A phenylalanine on a strand, in the company of histidines and arginines, is the most distinctive residue of the site considered here on the RNA 2',3'-cyclic phosphodiesterase of Heyndrickxia. The binder is a helical minibinder of 67 residues. All structures and binding changes described are a computational model's predictions, not observations.

Target sequence: MANHYFYAVLLPEAFKQKLQQATAGLKGSLPFKRWVHRDDLHITLAFLGAAEEAQLEKANRLIADQIGAFHVLPLVFDHFGTFGKKDEPRVLFAGIQESPPLSDLETMVAGCCLEAGFSLDRRPFHPHMTLARKWDGDRPFADGMLDAFSPEPVPFSADRIVLYRTNLHQTPKYEIVQSFRLADAQNLK

Starting binder: MDREFTEEEKELLRRAEELLRHFPREQAQSFLRSFREILRSRRGESEESAKELFERFIDRIEDFRYR

Modelled complex:
């Protein structure tokens, strides 16, 4: 079985509970075909695909050497959105406020992966948390359908990133195979 | 490893190739290899259908496409 790997921000358990509360009405009102399991929620930093063990070890070592310069991330969930066709979206997501520290972290992780020999997606970074996939409603999707569910902002702190391995034969399908703790210098935000 | 794919599986593989035609070559090949392995690991009709596995495969493509 070929395993795929990606680096991601690990979401705190308390935040996942708040996100589930904020999305409770969405699942009952918006027919999407597949909803993401609570334990599979994340913010992707770098998608690697299939990976050789030596490349993974090199990327992990490079990240471990540099992660100490990055601090616990204050993030804010504040909107829902979609990707794909406007009347038939492929992804429903929870969005976050712009965060330069998160963008800097993504740049460091991507650089380490490139140095380790991975080919990466070069499109701009758009951090988000995928909630559901493939619109399945009888009517076309319309942006106004989200207006009734607009969330109040929910701040949270992310204190680590992880390397996930994907196993399509199980739910939840993402397994943590490496973890990196962000530094606790909160007064230096 | 070399069992022949059913006609349904062949169609799903063709659809997977079409979805991946604009991806970087290495990543497209990685996705297709993974999907072939998943299809070949199916055992009997009481397991997940080829269509259910294809939908899970699409999820991985969309994680990459909409990062």
């Amino acid at each position: 079985m070929a395993n795929h790997y990606f680096y991601a921000v690990l979401l705190p358990e308390a935040f996942k509970q708040k996100l589930q509360q904020a999305t409770a009405g969405l699942k009952g009102s918006l027919p999407f075909k597949r909803w993401v399991h609570r334990d599979d929620l994340h913010i992707t930093l770098a998608f690697l695909g299939a990976a050789e063990e030596a490349q993974l070890e090199k990327a992990n070592r490079l990240i471990a050497d540099q992660i100490g310069a990055f601090h616990v991330l204050p993030l804010v969930f504040d909107h829902f959105g979609t990707f794909g066709k406007k009347d038939e979206p492929r992804v429903l997501f929870a969005g976050i406020q712009e965060s330069p520290p998160l963008s800097d972290l993504e740049t460091m992780v991507a650089g380490c992966c490139l140095e380790a020999g991975f080919s990466l997606d070069r499109r701009p970074f758009h951090p988000h948390m995928t909630l559901a996939r493939k619109w399945d409603g009888d009517r076309p999707f319309a942006d106004g359908m989200l207006d009734a569910f607009s969330p109040e902002p929910v701040p949270f702190s992310a204190d680590r990133i992880v390397l996930y391995r994907t196993n399509l034969h199980q739910t939840p399908k993402y397994e943590i195979v490496q973890s990196f703790r962000l530094a606790d210098a909160q007064n230096l935000k | 490893m070399d069992r022949e794919f059913t006609e349904e599986e062949k169609e799903l593989l063709r659809r997977a190739e079409e979805l991946l035609r604009h991806f970087p070559r290495e990543q497209a090949q990685s996705f297709l290899r993974s999907f072939r392995e998943i299809l070949r690991s199916r055992r009997g009709e009481s397991e997940e259908s080829a269509k259910e596995l294809f939908e899970r495969f699409i999820d991985r493509i969309e994680d990459f496409r909409y990062r």

The starting binder has no reliable pose. Each variant makes replacements in the best binder so far, the incumbent, and is compared with it.

## Variant 1

Glu55Leu and Glu62Gln remove two negative charges from binder helix 3, where neither glutamate has a defined partner. Predicted affinity falls. The variant also lacks a reliable pose, so contacts cannot explain the loss.

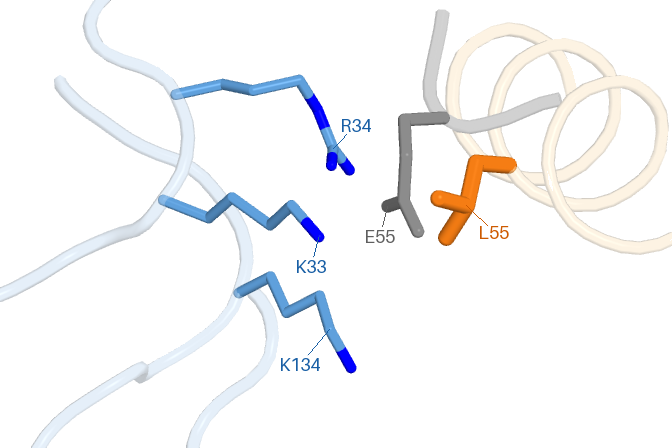
Glu55Leu near target Lys33, Arg34 and Lys134, with the old side chain gray, the new one orange and target residues blue, as in all close-ups. In every panel, a dashed line is a polar contact in that particular model; the text goes by what most predictions agree on, which may be fewer bonds.

## Variant 2

Ser30Gln in helix 2 and Leu53Phe in helix 3 enlarge two residues with no established contacts. Predicted affinity is essentially unchanged. Gln30 hydrogen-bonds to the backbone of target Ala50 and Phe53 rests on Leu168 and His169, but the starting binder remains the incumbent.

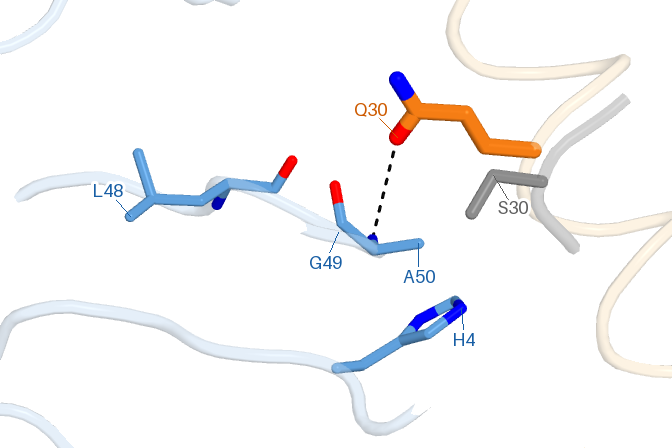
Ser30Gln with target His4, Leu48, Gly49 and Ala50.

## Variant 3

Glu37Asp shortens an acid in helix 2 that has no known partner. The replacement is predicted neither to improve nor to impair binding. The pose stays uncertain, and Glu37 is kept.

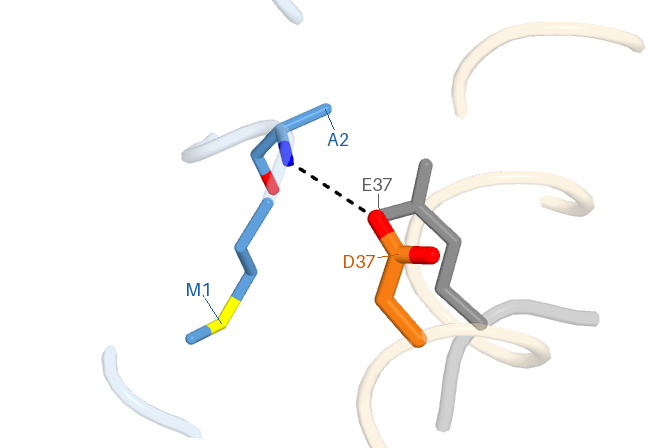
Glu37Asp with target Met1 and Ala2.

## Variant 4

Glu55Asp shortens another acid without defined contacts, in helix 3. The modelled interface improves, and this variant becomes the incumbent. The binder now has a defined pose, with Asp55 forming salt bridges to target Lys33 and Lys134. The shorter, less flexible side chain may hold its charge where these lysines can meet it.

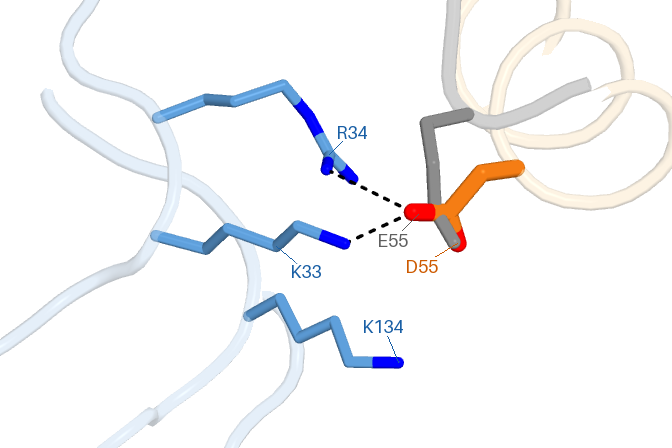
Glu55Asp with target Lys33, Arg34 and Lys134.

## Variant 5

Phe64Tyr adds a hydroxyl to a helix 3 ring that lies against target Phe6, Thr44 and Phe47. The variant is expected to be a weaker binder and is dropped. Tyr64 keeps that packing and gains a backbone hydrogen bond to Arg123, but binder Arg60 loses its bond to target His4, which may contribute to the decline.

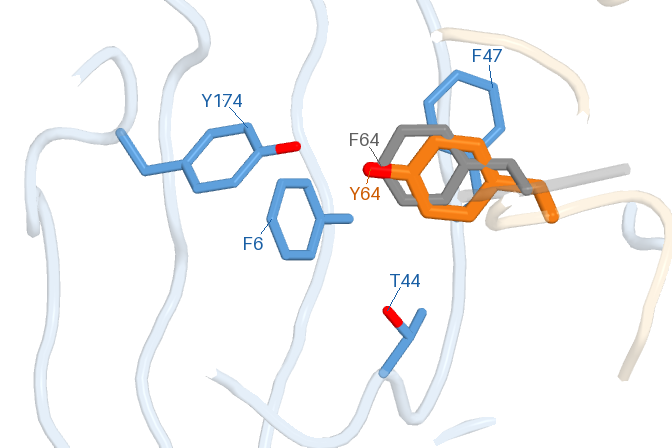
Phe64Tyr with target Phe6, Thr44, Phe47 and Tyr174.

## Variant 6

Glu62Asp shortens a helix 3 residue that touches target Arg90, Val91 and Arg133 and pairs its charge with Arg90. Predicted affinity rises, and Asp62 is carried forward. It gives up the packing but keeps the salt bridge, while binder Asp55 now also reaches Arg90. Charge placement appears to matter more here than contact area.

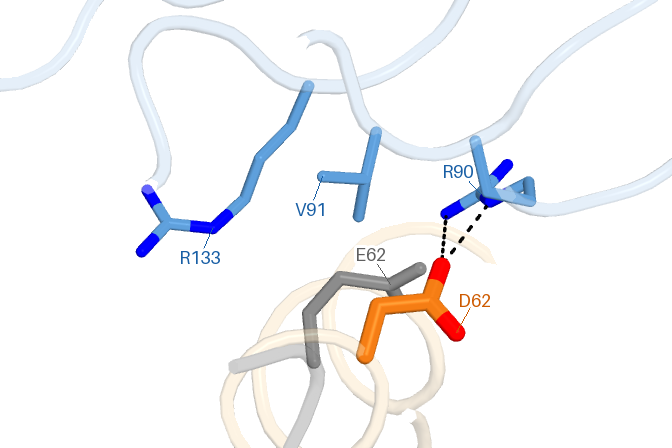
Glu62Asp with target Arg90, Val91 and Arg133.

## Variant 7

Gln27Met is combined with Phe64Tyr. Gln27, in helix 2, touches target Phe47 and hydrogen-bonds to the backbones of Phe47 and Ser119; Phe64 lies on Phe6, Thr44 and Phe47. The pair is predicted to improve binding, and both enter the incumbent.

Met27 packs against Phe47 and Gly49, and Tyr64 against Phe47 and Asp121, with a backbone bond to Arg123. Binder Asp59 gains a backbone bond to Arg133. Methionine's flexible, nonpolar chain plausibly suits the aromatic surface. However, it is not tested alone, and Tyr64 may behave differently now that Asp62 is present.

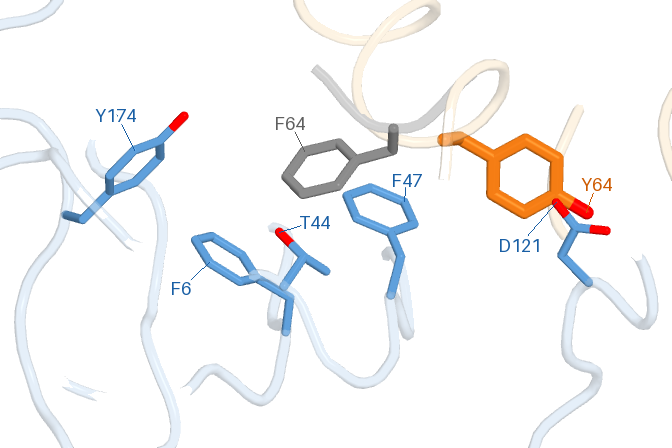
Phe64Tyr with target Phe6, Thr44, Phe47, Asp121 and Tyr174.

## Variant 8

Ser30Gln and Arg60Met replace two residues that hydrogen-bond to target His4. Ser30 also bonds to the Ala50 backbone, and Arg60, in helix 3, touches Leu168. The modelled interface is about as good as before, so the incumbent stands. Gln30 retains the Ala50 bond, Met60 packs on His4 and Phe47, and binder Ser34 picks up a bond to His4. Lost contacts, including that of Met27 with target Phe47, may offset these gains.

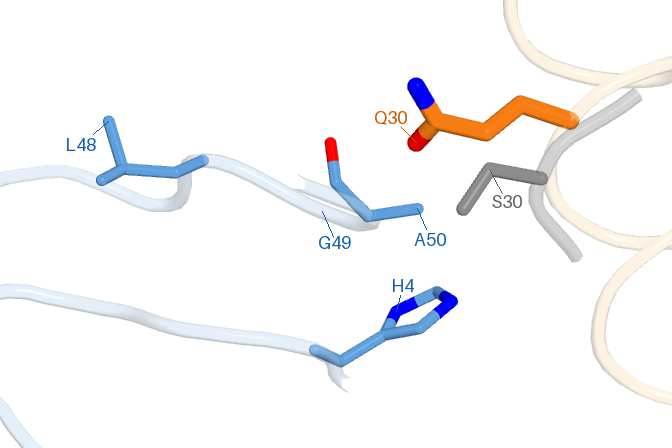
Ser30Gln with target His4, Leu48, Gly49 and Ala50.

## Variant 9

Arg60Met now accompanies Arg56Lys, which alters a helix 3 residue lying against the like-charged target Arg34. Predicted affinity holds level, and neither is kept. Lys56 moves to Leu168, bonding to its backbone, and Met60 touches His4. Any relief of repulsion may be cancelled as binder Asp55 loses its bridges to Arg90 and Lys134.

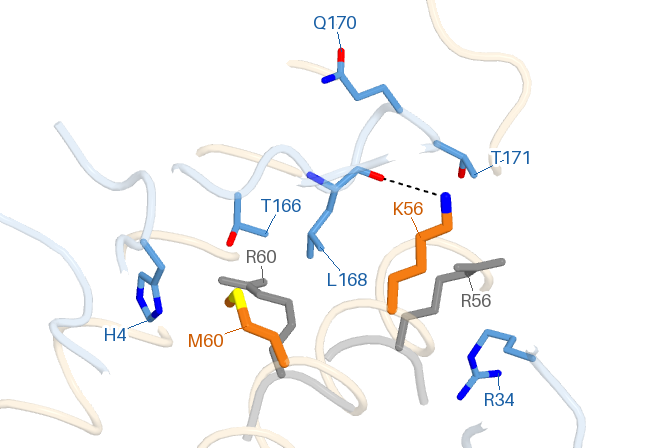
Arg60Met and Arg56Lys with target His4, Arg34, Thr166 and Leu168.

## Variant 10

Asp59Asn and Tyr64Glu both alter helix 3. Asp59 forms salt bridges with target Arg34 and Arg90 and contacts Arg133, while Tyr64 covers Phe47 and Asp121. Predicted affinity falls sharply, and the variant is rejected. No credible pose remains. Neutralizing an acid among arginines and swapping a ring for an acid beside Asp121 could each be damaging, but their effects cannot be separated.

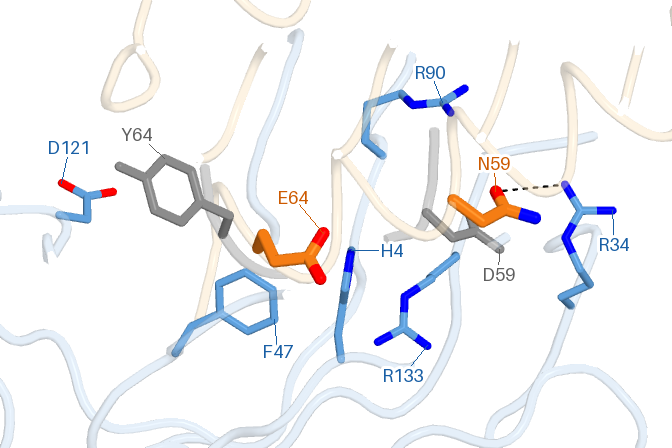
Asp59Asn and Tyr64Glu with target Arg34, Phe47, Arg90, Asp121 and Arg133.

## Variant 11

Ser41Gln lengthens a helix 2 residue with no persistent contact, and Arg60Met again removes the arginine touching target His4 and Leu168. The variant is expected to bind about as well as the incumbent, which stays. Gln41 and binder Glu48 and Leu53 gather on His169, and Met60 touches His4, but Asp55 loses its bridges to Arg90 and Lys134. The result looks like an even trade.

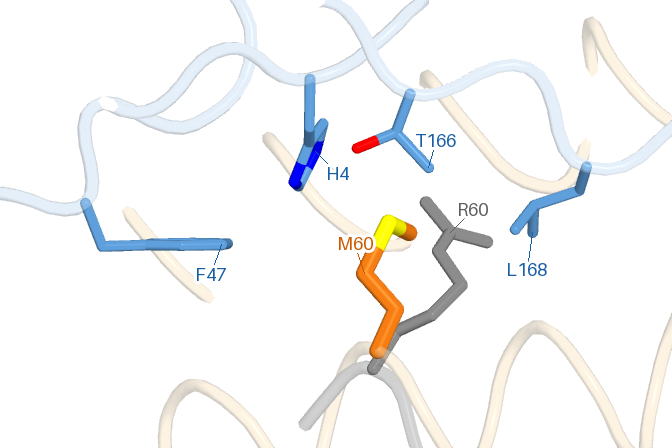
Arg60Met with target His4, Phe47, Thr166 and Leu168.

## Variant 12

Ser34Tyr enlarges a helix 2 residue that only grazes target His4 and Leu168, and Tyr66Val shrinks a helix 3 residue resting on Phe83 and Val91. The modelled interface deteriorates, and both are discarded. Tyr34 spreads over Ala2, Asn3, His4 and Leu168, whereas Val66 reaches only Phe83. Binder Ser30 loses its His4 bond and Met27 leaves Phe47. Crowding at position 34 or the missing ring at 66 could be responsible.

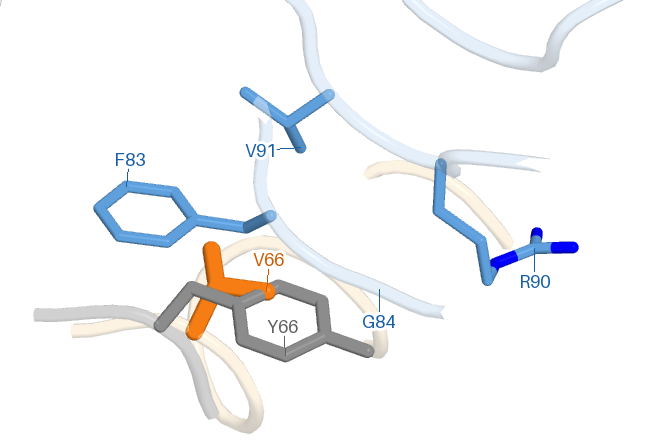
Tyr66Val with target Phe83, Gly84, Arg90 and Val91.

## Variant 13

Asp63Thr removes a helix 3 carboxylate that forms a salt bridge with target Arg133 and a hydrogen bond with Tyr174. It is predicted to impair binding, so Asp63 stays. Thr63 touches Phe47 and hydrogen-bonds to Arg133, but a neutral hydroxyl is probably a poor substitute for a charged group serving both original partners.

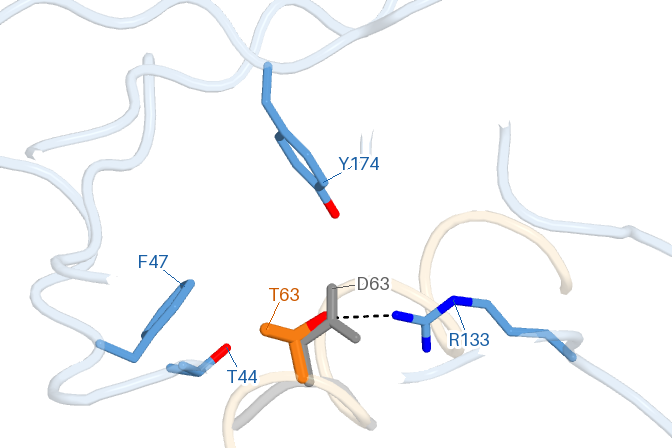
Asp63Thr with target Thr44, Phe47, Arg133 and Tyr174.

## Variant 14

Asp55Glu lengthens the acid paired with target Lys33, Arg34, Arg90 and Lys134, and Tyr64Arg replaces the ring on Phe47 and Asp121. A weaker binder is expected, and the incumbent is retained. Glu55 bridges only to Arg34, consistent with the earlier preference for aspartate. Arg64 keeps its packing and pairs with Asp121, but sits near the positive Arg123. Either replacement may contribute.

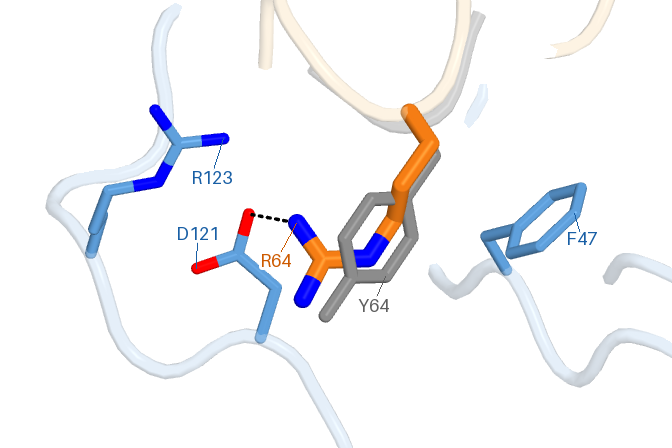
Tyr64Arg with target Phe47, Asp121 and Arg123.

## Variant 15

Ser34Leu and Arg60Gln alter two residues facing target His4 and Leu168. The serine scarcely reaches them, while the arginine bonds to His4 and touches Leu168. The modelled interface improves, giving a new incumbent.

Leu34 packs on both residues. Gln60 preserves the His4 hydrogen bond, which methionine does not, and lies against His4 and Phe47. Binder Ser41 and Glu48 engage His169, although Asp55 loses Arg90 and Lys134. Better nonpolar filling with a retained polar bond is a plausible explanation, though neither replacement is isolated.

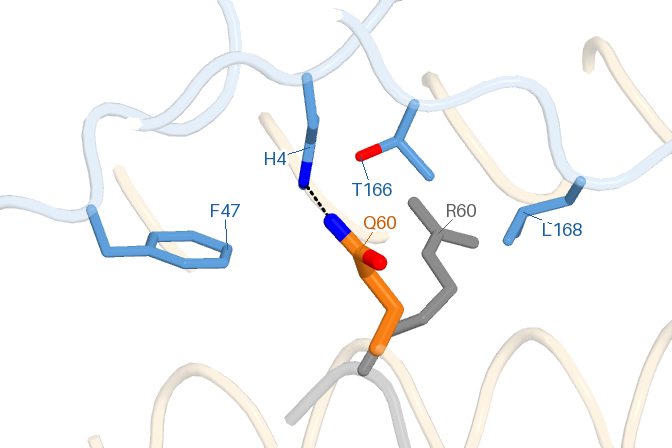
Arg60Gln with target His4, Phe47, Thr166 and Leu168.

## Variant 16

Glu37Asp shortens a residue that touches target Ala2 and bonds to its backbone, and Asp63Thr removes the acid held by Arg133 and Tyr174. Predicted affinity falls, and neither is adopted. Asp37 keeps only its backbone bond, Thr63 again contacts Phe47 and Arg133, and binder Asp59 loses its salt bridge to Arg133. Threonine is the likelier cause, since it is also unfavorable alone.

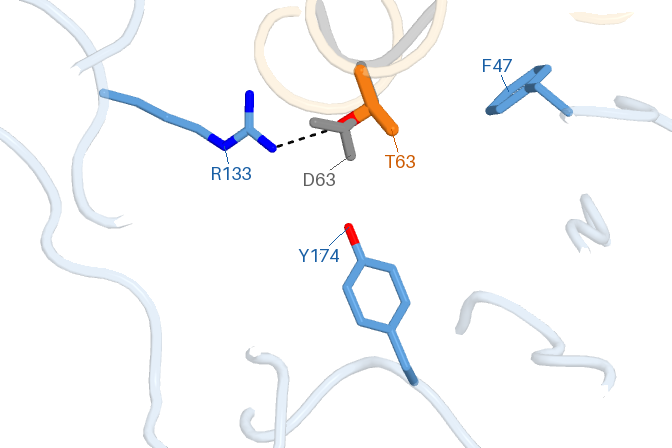
Asp63Thr with target Phe47, Arg133 and Tyr174.

## The resulting binder and the site's preferences

The best design overall is variant 15, carrying Gln27Met, Ser34Leu, Glu55Asp, Arg60Gln, Glu62Asp and Phe64Tyr. It has a confidently modelled interface and is expected to be a much stronger binder than the start.

Final binder: MDREFTEEEKELLRRAEELLRHFPREMAQSFLRLFREILRSRRGESEESAKELFDRFIDQIDDYRYR

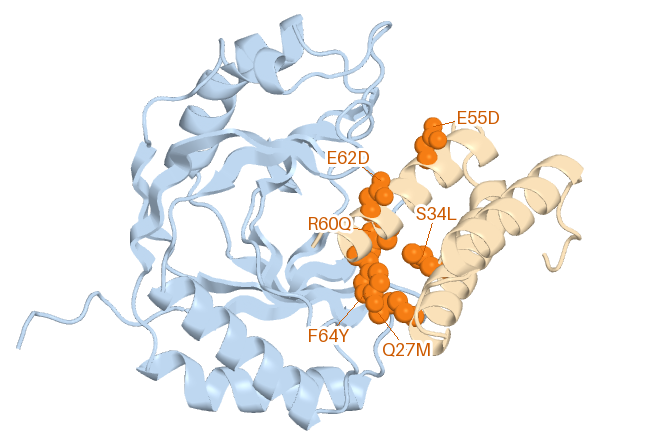
The whole final complex, with the target pale blue, the binder pale orange and side chains that differ from the start as orange spheres.

The predictions favor short acids along binder helix 3, facing the target's basic residues: Asp55 at Lys33 and Arg34, Asp59 at Arg34 and Arg133, Asp62 at Arg90, and Asp63 at Arg133 and Tyr174. Single replacements support positions 55, 62 and 63.

Elsewhere the evidence comes mainly from paired replacements and final contacts. It favors nonpolar or aromatic side chains around target Phe47 (binder Met27, Phe31 and Tyr64), a ring at position 66 against Phe83, and leucine at 34 against His4 and Leu168. Binder Ser30 and Gln60 supply neutral hydrogen bonds to target His4.

The predictions disfavor neutralizing the helix 3 acids or lengthening those at 55 and 62. Less certainly, they disfavor a charge at 64 and the combination of a bulky ring at 34 with a small residue at 66. Added contacts alone are a poor guide, since several variants gain them with no rise in predicted affinity.